The target was a DinB-like domain-containing protein from Paenibacillaceae.

Target sequence: MNKKELLLHEWDICYDKEDWFPPLCEALKGVTEAEADWRPEGAAANTIRETVRHLTFYKERSLKRLSGENPHYPDGLTNDDTFAAYGERVETWEEEAARLEHVHKAVRAALAELSEDDLERPLTKTTIALTVTSLVVHDAYHIGQIVQIRKLQGSWPARRSFD

Starting nanobody sequence: EVQLVESGGGLVQPGGSLRLSCAASGFLFNVYPMSWVRQAPGKGLEWVAVIIPDGSETDYVDSVKGRFTISRDNAKKSLYLQMNSLRAEDTAVYYCARVLYFIPGSRGPKFDVRGQGTLVTVSS

Here is the predicted structure of the unmutated complex.
């Protein structure tokens, strides 16, 4: 298994390939508009919708950088800002979920076109390969939060395995 | 630099045909869904057709179904719209658009970039 094949494998387990944790498509399966907006108690708790926005933001940024674009963001934009709406049209939950799916698949297709040598080229502060590994870990981290929110709100116990 | 450049517009009689083209550059064309949108005089922007990245699925606004065909050539980074059986109400500026997402039967595709447009006039 070369490096690209490994990264594509890891990318797939984040969205639609079951492994050690539920992928995004399973973690989000059956989430309603109300469940997406449900906020756990706690001052800093994010909703499922806000968490999905956050994931989508970094994947869209990475896709644009992979295509050679130089996306511009407001000066002073913070990581916390990526969980909130940007002041634009508020998307429905179905639209937010579709946006995440589309960008995840677009990044996969972009990665599939890369050579092994391309993976070692810089993307901004680090290589493409290290950027992708960071996004994989980032997905796993936030999937854990999404599943926990669903447990707290009573919309989880989706069957995990051996059904 | 992301660029979408439309061509192929013109004056045509009702019942006629036109083929619009869009040349894309500055981004990975083959990973994005693409769309044609139009703006008739004095009206807002109307979604016309959308195509997924590999070209295997398309969708159309009801008013053009059966008359218009969207297609793409990923090797040439080009998007096309074949317009047949044109009507006066198809008169508009037609824009090529890069799509972020779409849901069939919903508000149509959400896009982030469009070109400058090409004018189609359907008149006797």
């Amino acid at each position: 298994m070369n490096k690209k094949e490994l990264l594509l494998h890891e990318w797939d387990i984040c969205y639609d390939k079951e492994d050690w944790f539920p992928p995004l498509c399973e973690a989000l399966k059956g989430v309603t508009e109300a469940e997406a907006d449900w906020r756990p108690e706690g001052a800093a708790a994010n909703t499922i919708r806000e968490t999905v926005r956050h994931l989508t933001f970094y994947k869209e940024r990475s896709l644009k950088r992979l295509s050679g674009e130089n996306p511009h963001y407001p000066d002073g934009l913070t990581n916390d800002d990526t969980f909130a709406a940007y002041g634009e049209r508020v998307e429905t939950w179905e639209e937010e979920a579709a946006r995440l799916e589309h960008v995840h698949k677009a990044v996969r297709a972009a990665l599939a076109e890369l050579s092994e040598d391309d993976l070692e080229r810089p993307l901004t502060k680090t290589t493409i390969a290290l950027t992708v590994t960071s996004l994989v870990v980032h997905d796993a981290y936030h999937i854990g939060q999404i599943v926990q929110i669903r447990k707290l709100q009573g919309s989880w116990p989706a069957r995990r395995s051996f059904d | 630099e992301v660029q979408l450049v439309e061509s192929g517009g013109g004056l045509v009689q009702p019942g006629g045909s036109l083929r619009l083209s869009c040349a894309a550059s500055g981004f990975l064309f083959n990973v994005y869904p693409m769309s044609w949108v139009r703006q008739a005089p004095g009206k807002g922007l109307e979604w016309v057709a959308v195509i997924i990245p590999d070209g295997s699925e398309t969708d159309y606004v009801d008013s053009v179904k059966g008359r218009f065909t969207i297609s793409r050539d990923n090797a040439k980074k080009s998007l096309y719209l074949q317009m047949n059986s044109l009507r006066a109400e198809d008169t508009a500026v037609y824009y090529c658009a890069r799509v972020l997402y779409f849901i069939p039967g919903s508000r149509g595709p959400k896009f982030d970039v469009r070109g400058q447009g090409t004018l189609v006039t359907v008149s006797s």

Every structure, and every verdict on whether a mutation helped, hurt or left binding alone, was computed rather than measured.

The first candidate carried F102V in the nanobody's CDR3, counting sequentially along each chain, and its predicted effect was negative. The phenylalanine had only grazed the target's H102, yet with valine the model found no convincing way to dock the binder. A small, branched side chain may have supported the loop less well than a ring. The starting design remained the parent, the design on which the next candidate was built.

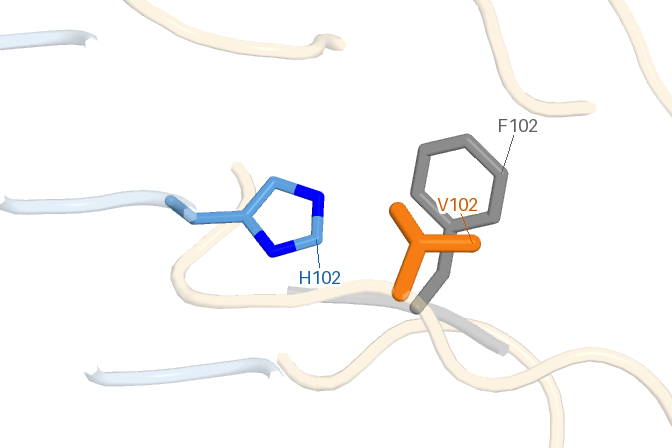
F102V beside target H102, with the old side chain in gray, the new one in orange and the target in blue. Dashes in these pictures mark polar contacts in a single prediction; the text follows the consensus of the predictions, so the two can differ.

Next came L28S+R107Y, and computed binding went down. In the parent, L28 of CDR1 rested against the target's S67 and A110, while R107 of CDR3 formed a salt bridge with target E95, close to the like-charged target R89. The candidate had no reliable pose. Losing either the nonpolar contact or the charge pair could have been responsible.

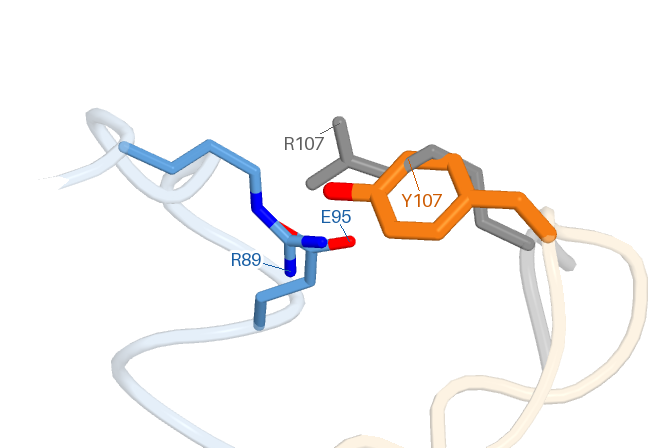
R107Y near target R89 and E95, with the variant laid onto the parent's pose.

L28Y+Y32F, both in CDR1, came out behind in the prediction. One mutation put a bulky ring where leucine had met target S67 and A110, and the other removed the hydroxyl from a ring lying against target L63. The model could not place this binder with confidence, and the two effects could not be separated.

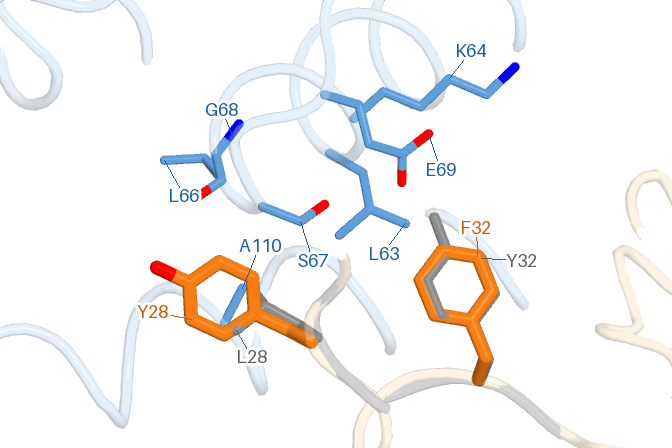
L28Y+Y32F laid onto the parent's pose, among target residues including L63, S67 and A110.

With P33W in CDR1, the nanobody was more likely to bind, by the model. Proline had made no lasting contact with the target, whereas tryptophan lay against the target's H102. The broad indole ring probably reached a surface that proline was too small to cover. This candidate became the parent.

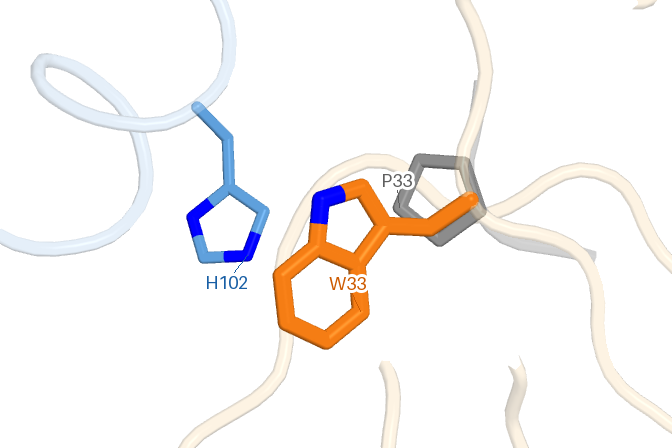
P33W beside target H102.

For N30D+Y101F, the modelled interaction got much weaker. N30 in CDR1 had only brushed target E113, but Y101 in CDR3 had hydrogen-bonded to target E91 and nestled against E91, E95, A98, R99 and H102. No trustworthy pose emerged. Removing the tyrosine hydroxyl was one plausible cause, and placing an acid near E113 was another.

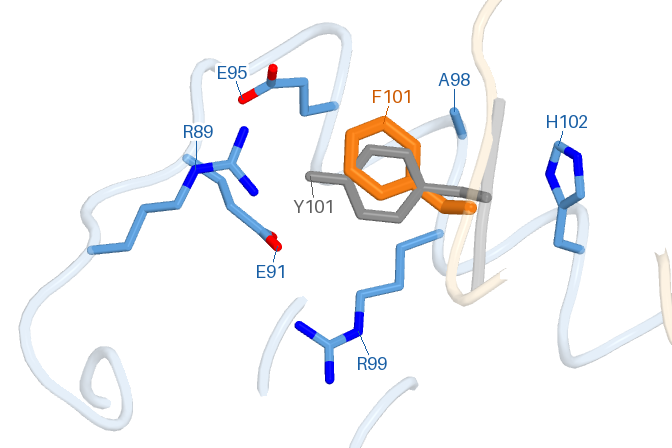
Y101F laid onto the parent's pose, with target R89, E91, E95, A98, R99 and H102.

W33V+L100R left computed binding about the same. Valine kept only a trace of the tryptophan's contact with target H102. In CDR3, where leucine had hardly reached the target, arginine formed a salt bridge with target E60 and leaned on target R99 despite their shared positive charge. Gains and losses may have cancelled, and the parent stayed in place.

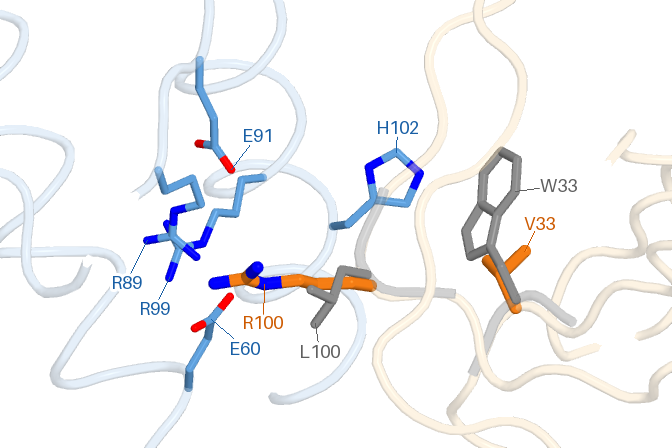
W33V+L100R with target E60, R89, E91, R99 and H102.

The CDR3 pair F102Y+F111E had a strongly positive predicted effect. The contacts did not explain it: binder residue 102 made a backbone hydrogen bond to target H102 both before and after, and neither residue at position 111 engaged the target consistently. A change in loop conformation was possible, but this comparison could not assign the credit. Both mutations went into the new parent.

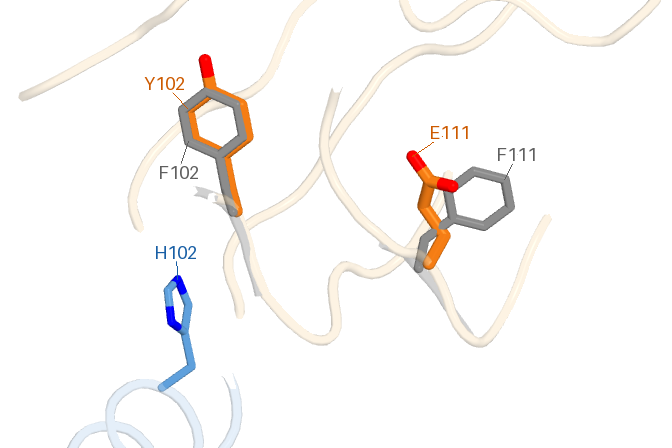
F102Y+F111E with target H102.

Y102R sent computed binding sharply down. The parent's tyrosine had held a backbone hydrogen bond to target H102, and with arginine there was no dependable pose. Since arginine has the same backbone atoms, the side chain seemed to matter, perhaps through how it positioned the loop.

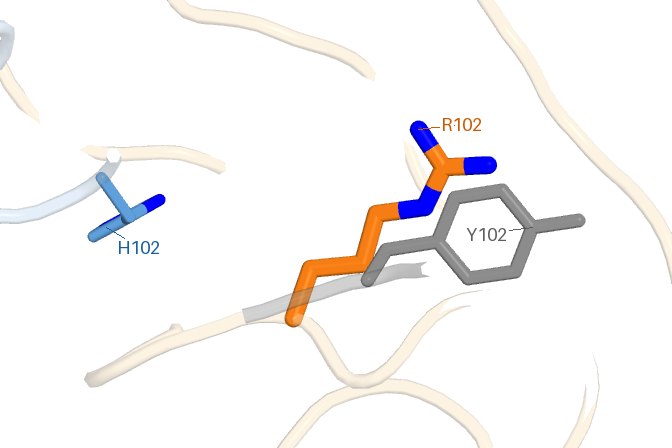
Y102R beside target H102.

V31L+L100D came out far behind in the prediction. V31 in CDR1 had fitted against target A106, A109 and A110, but leucine kept only the last two. Aspartate at binder position 100 formed salt bridges with target R89 and R99 while sitting close to the acidic target E60, and binder L28 gained a backbone hydrogen bond to target S67. A poorer fit on the alanines, charge repulsion or the cost of stripping water from aspartate may have outweighed the new bonds.

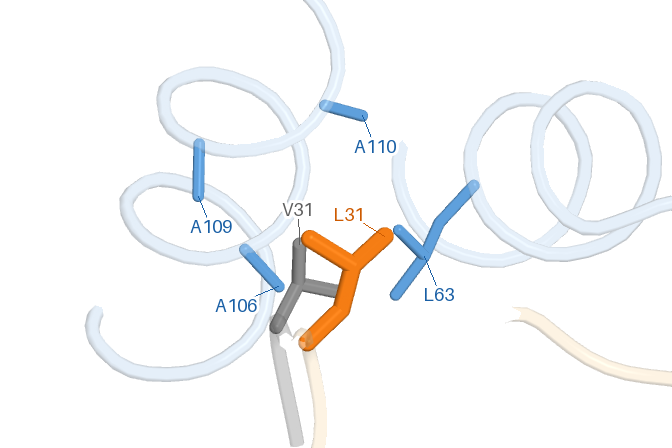
V31L with target L63, A106, A109 and A110.

R98G, at the base of CDR3, made the nanobody much less likely to bind, by the model. Arginine had formed a salt bridge with target E69, and the glycine variant could not be docked convincingly. The loss of that charge pair was a likely reason, though glycine could also have loosened the loop.

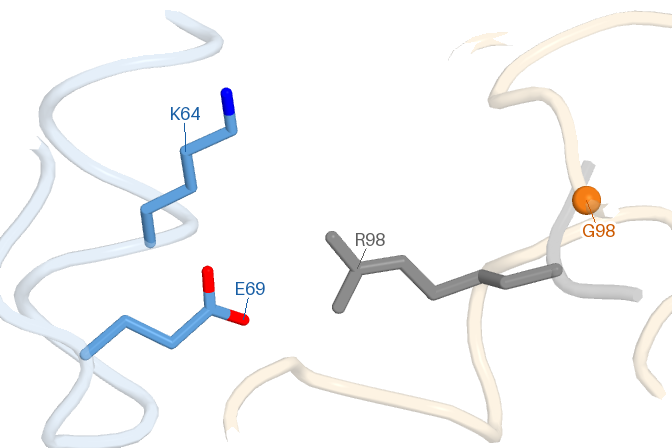
R98G with target K64 and E69.

With V31M, the predicted effect was strongly negative. Valine had covered target A106, A109 and A110, while methionine left the binder's placement uncertain. Alanines along a helix offer a shallow nonpolar surface, which seemed to suit a compact side chain. The earlier candidate with leucine here was consistent with that reading.

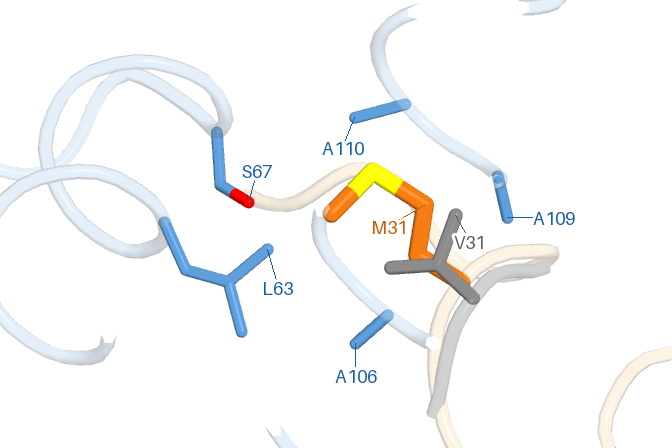
V31M with target L63, S67, A106, A109 and A110.

Y102F restored the original phenylalanine, and the modelled interaction got weaker. The backbone hydrogen bond to target H102 disappeared, leaving this residue without a stable contact. Because binder E111 stayed, the comparison isolated a predicted benefit from the tyrosine hydroxyl. That benefit was probably indirect, as phenylalanine had made the same backbone bond in an earlier parent.

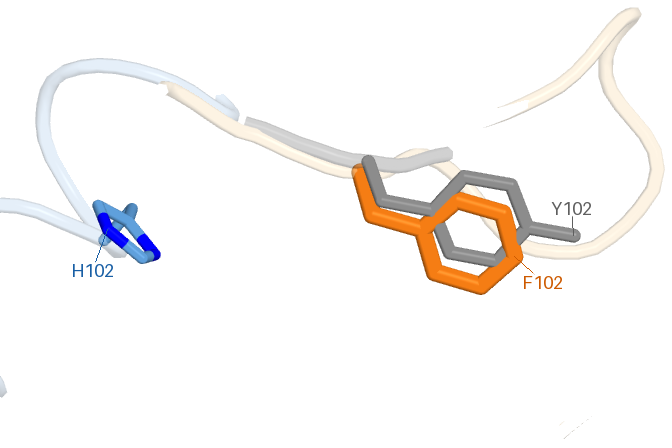
Y102F beside target H102.

After L28I, computed binding went down steeply. Both side chains rested against target S67, so the contacts offered no explanation. Isoleucine branches closer to the backbone than leucine does, and that may have disturbed the shape of CDR1.

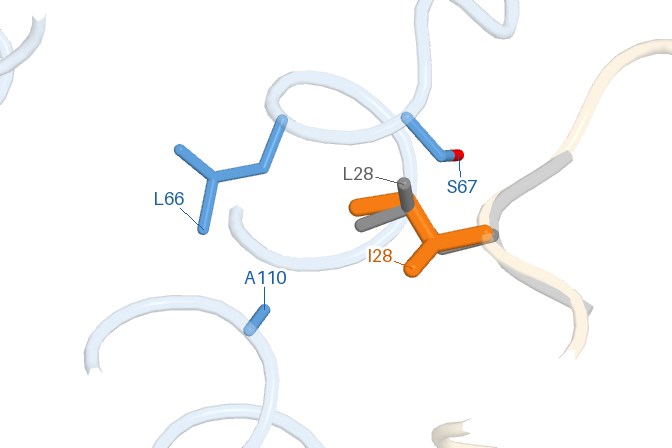
L28I with target L66, S67 and A110.

Y101E weakened the modelled interaction greatly. Tyrosine had hydrogen-bonded to target E91 and spread across E95, A98, R99 and H102, whereas glutamate yielded no credible pose. It removed the ring and put a negative charge where the target's E91 and E95 would probably repel it.

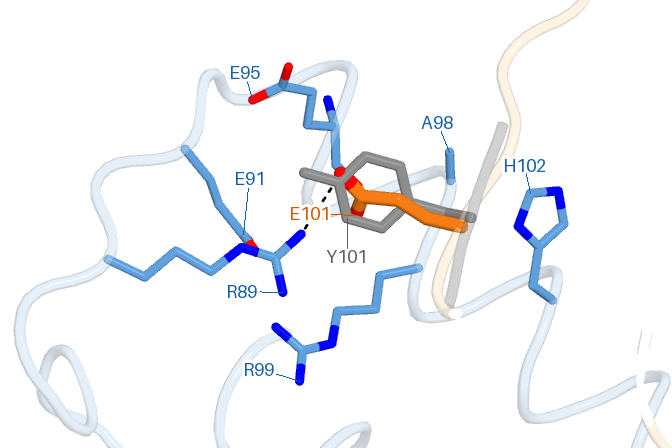
Y101E with target R89, E91, E95, A98, R99 and H102.

F27G, in CDR1, came out far ahead in the prediction. Position 27 only skimmed target S67 and E69 with either residue, and the differences appeared elsewhere. Binder W33 gained a hydrogen bond to target H102, R107 regained its salt bridge with target E95, and K110 settled back against target R89. Removing the ring, or freeing the backbone, may have let the loops seat better. This candidate became the parent.

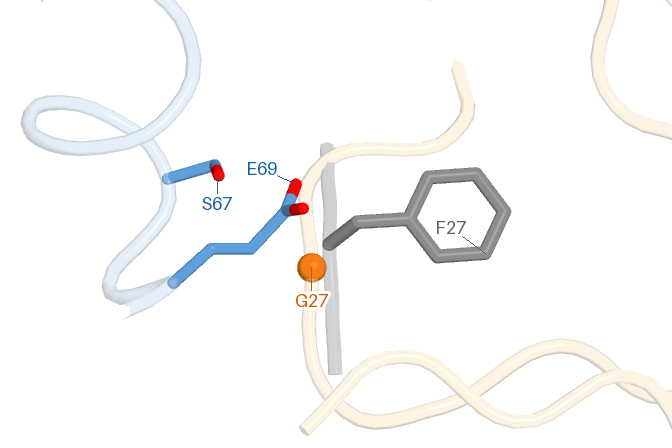
F27G with target S67 and E69.

Y102I+D112E, both in CDR3, had a negative predicted effect. Isoleucine lay against target H102 without the backbone hydrogen bond, and the longer glutamate turned a faint contact with target K64 into a salt bridge. Binder L100 and P104 picked up contacts with target R99 and E94 respectively, and Y101 gained a hydrogen bond to target E95. However, binder I103 left target E94 and A98, and R107 lost its salt bridge. The loop appeared to have shifted at a net cost that could not be pinned on either mutation.

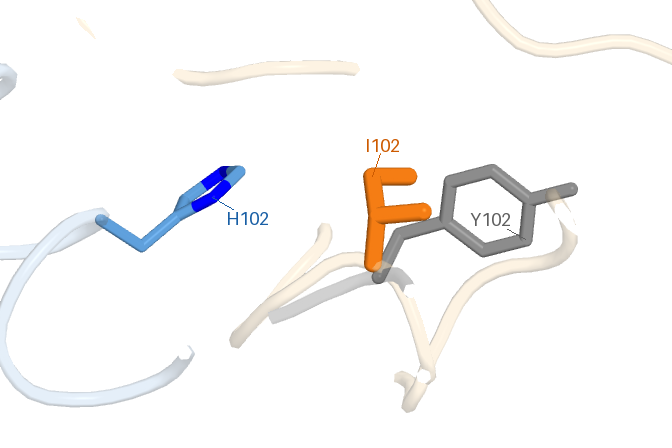
Y102I beside target H102.

The best design of the series was therefore F27G+P33W+F102Y+F111E, which came out far ahead of the start in the prediction and had a confidently modelled interface.

Its sequence: EVQLVESGGGLVQPGGSLRLSCAASGGLFNVYWMSWVRQAPGKGLEWVAVIIPDGSETDYVDSVKGRFTISRDNAKKSLYLQMNSLRAEDTAVYYCARVLYYIPGSRGPKEDVRGQGTLVTVSS

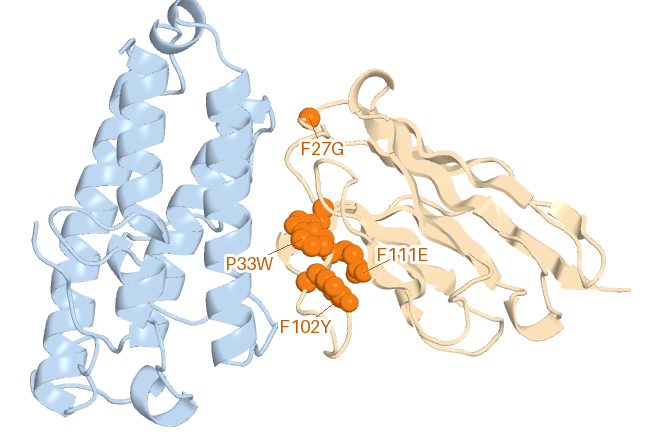
The whole complex, with the target in pale blue, the binder in pale orange and the side chains that differ from the start as orange spheres.

So what did this target want from a binder? In CDR3, the predictions favored tyrosine at 101, lying along the target helix from E95 to H102 and hydrogen-bonding to target R89 and E91, with nonpolar I103 beside it. Around target H102, they favored tryptophan at binder position 33 and tyrosine at 102. Positive side chains at 98 and 107 paired with target E69 and E95, while framework V2 and CDR3 K110 rested on target E69 and R89. In CDR1, the preferred arrangement was glycine at 27, leucine at 28 against target S67, compact valine at 31 on the target's alanines, and Y32 against target L63.

The predictions argued against an acid at binder position 101, a longer side chain at 31, isoleucine at 28, glycine at 98, and the replacements tried for tyrosine at 102. Extra salt bridges were no guarantee either: the candidates that added them at 100 or 112, each alongside a second mutation, never came out ahead in the prediction.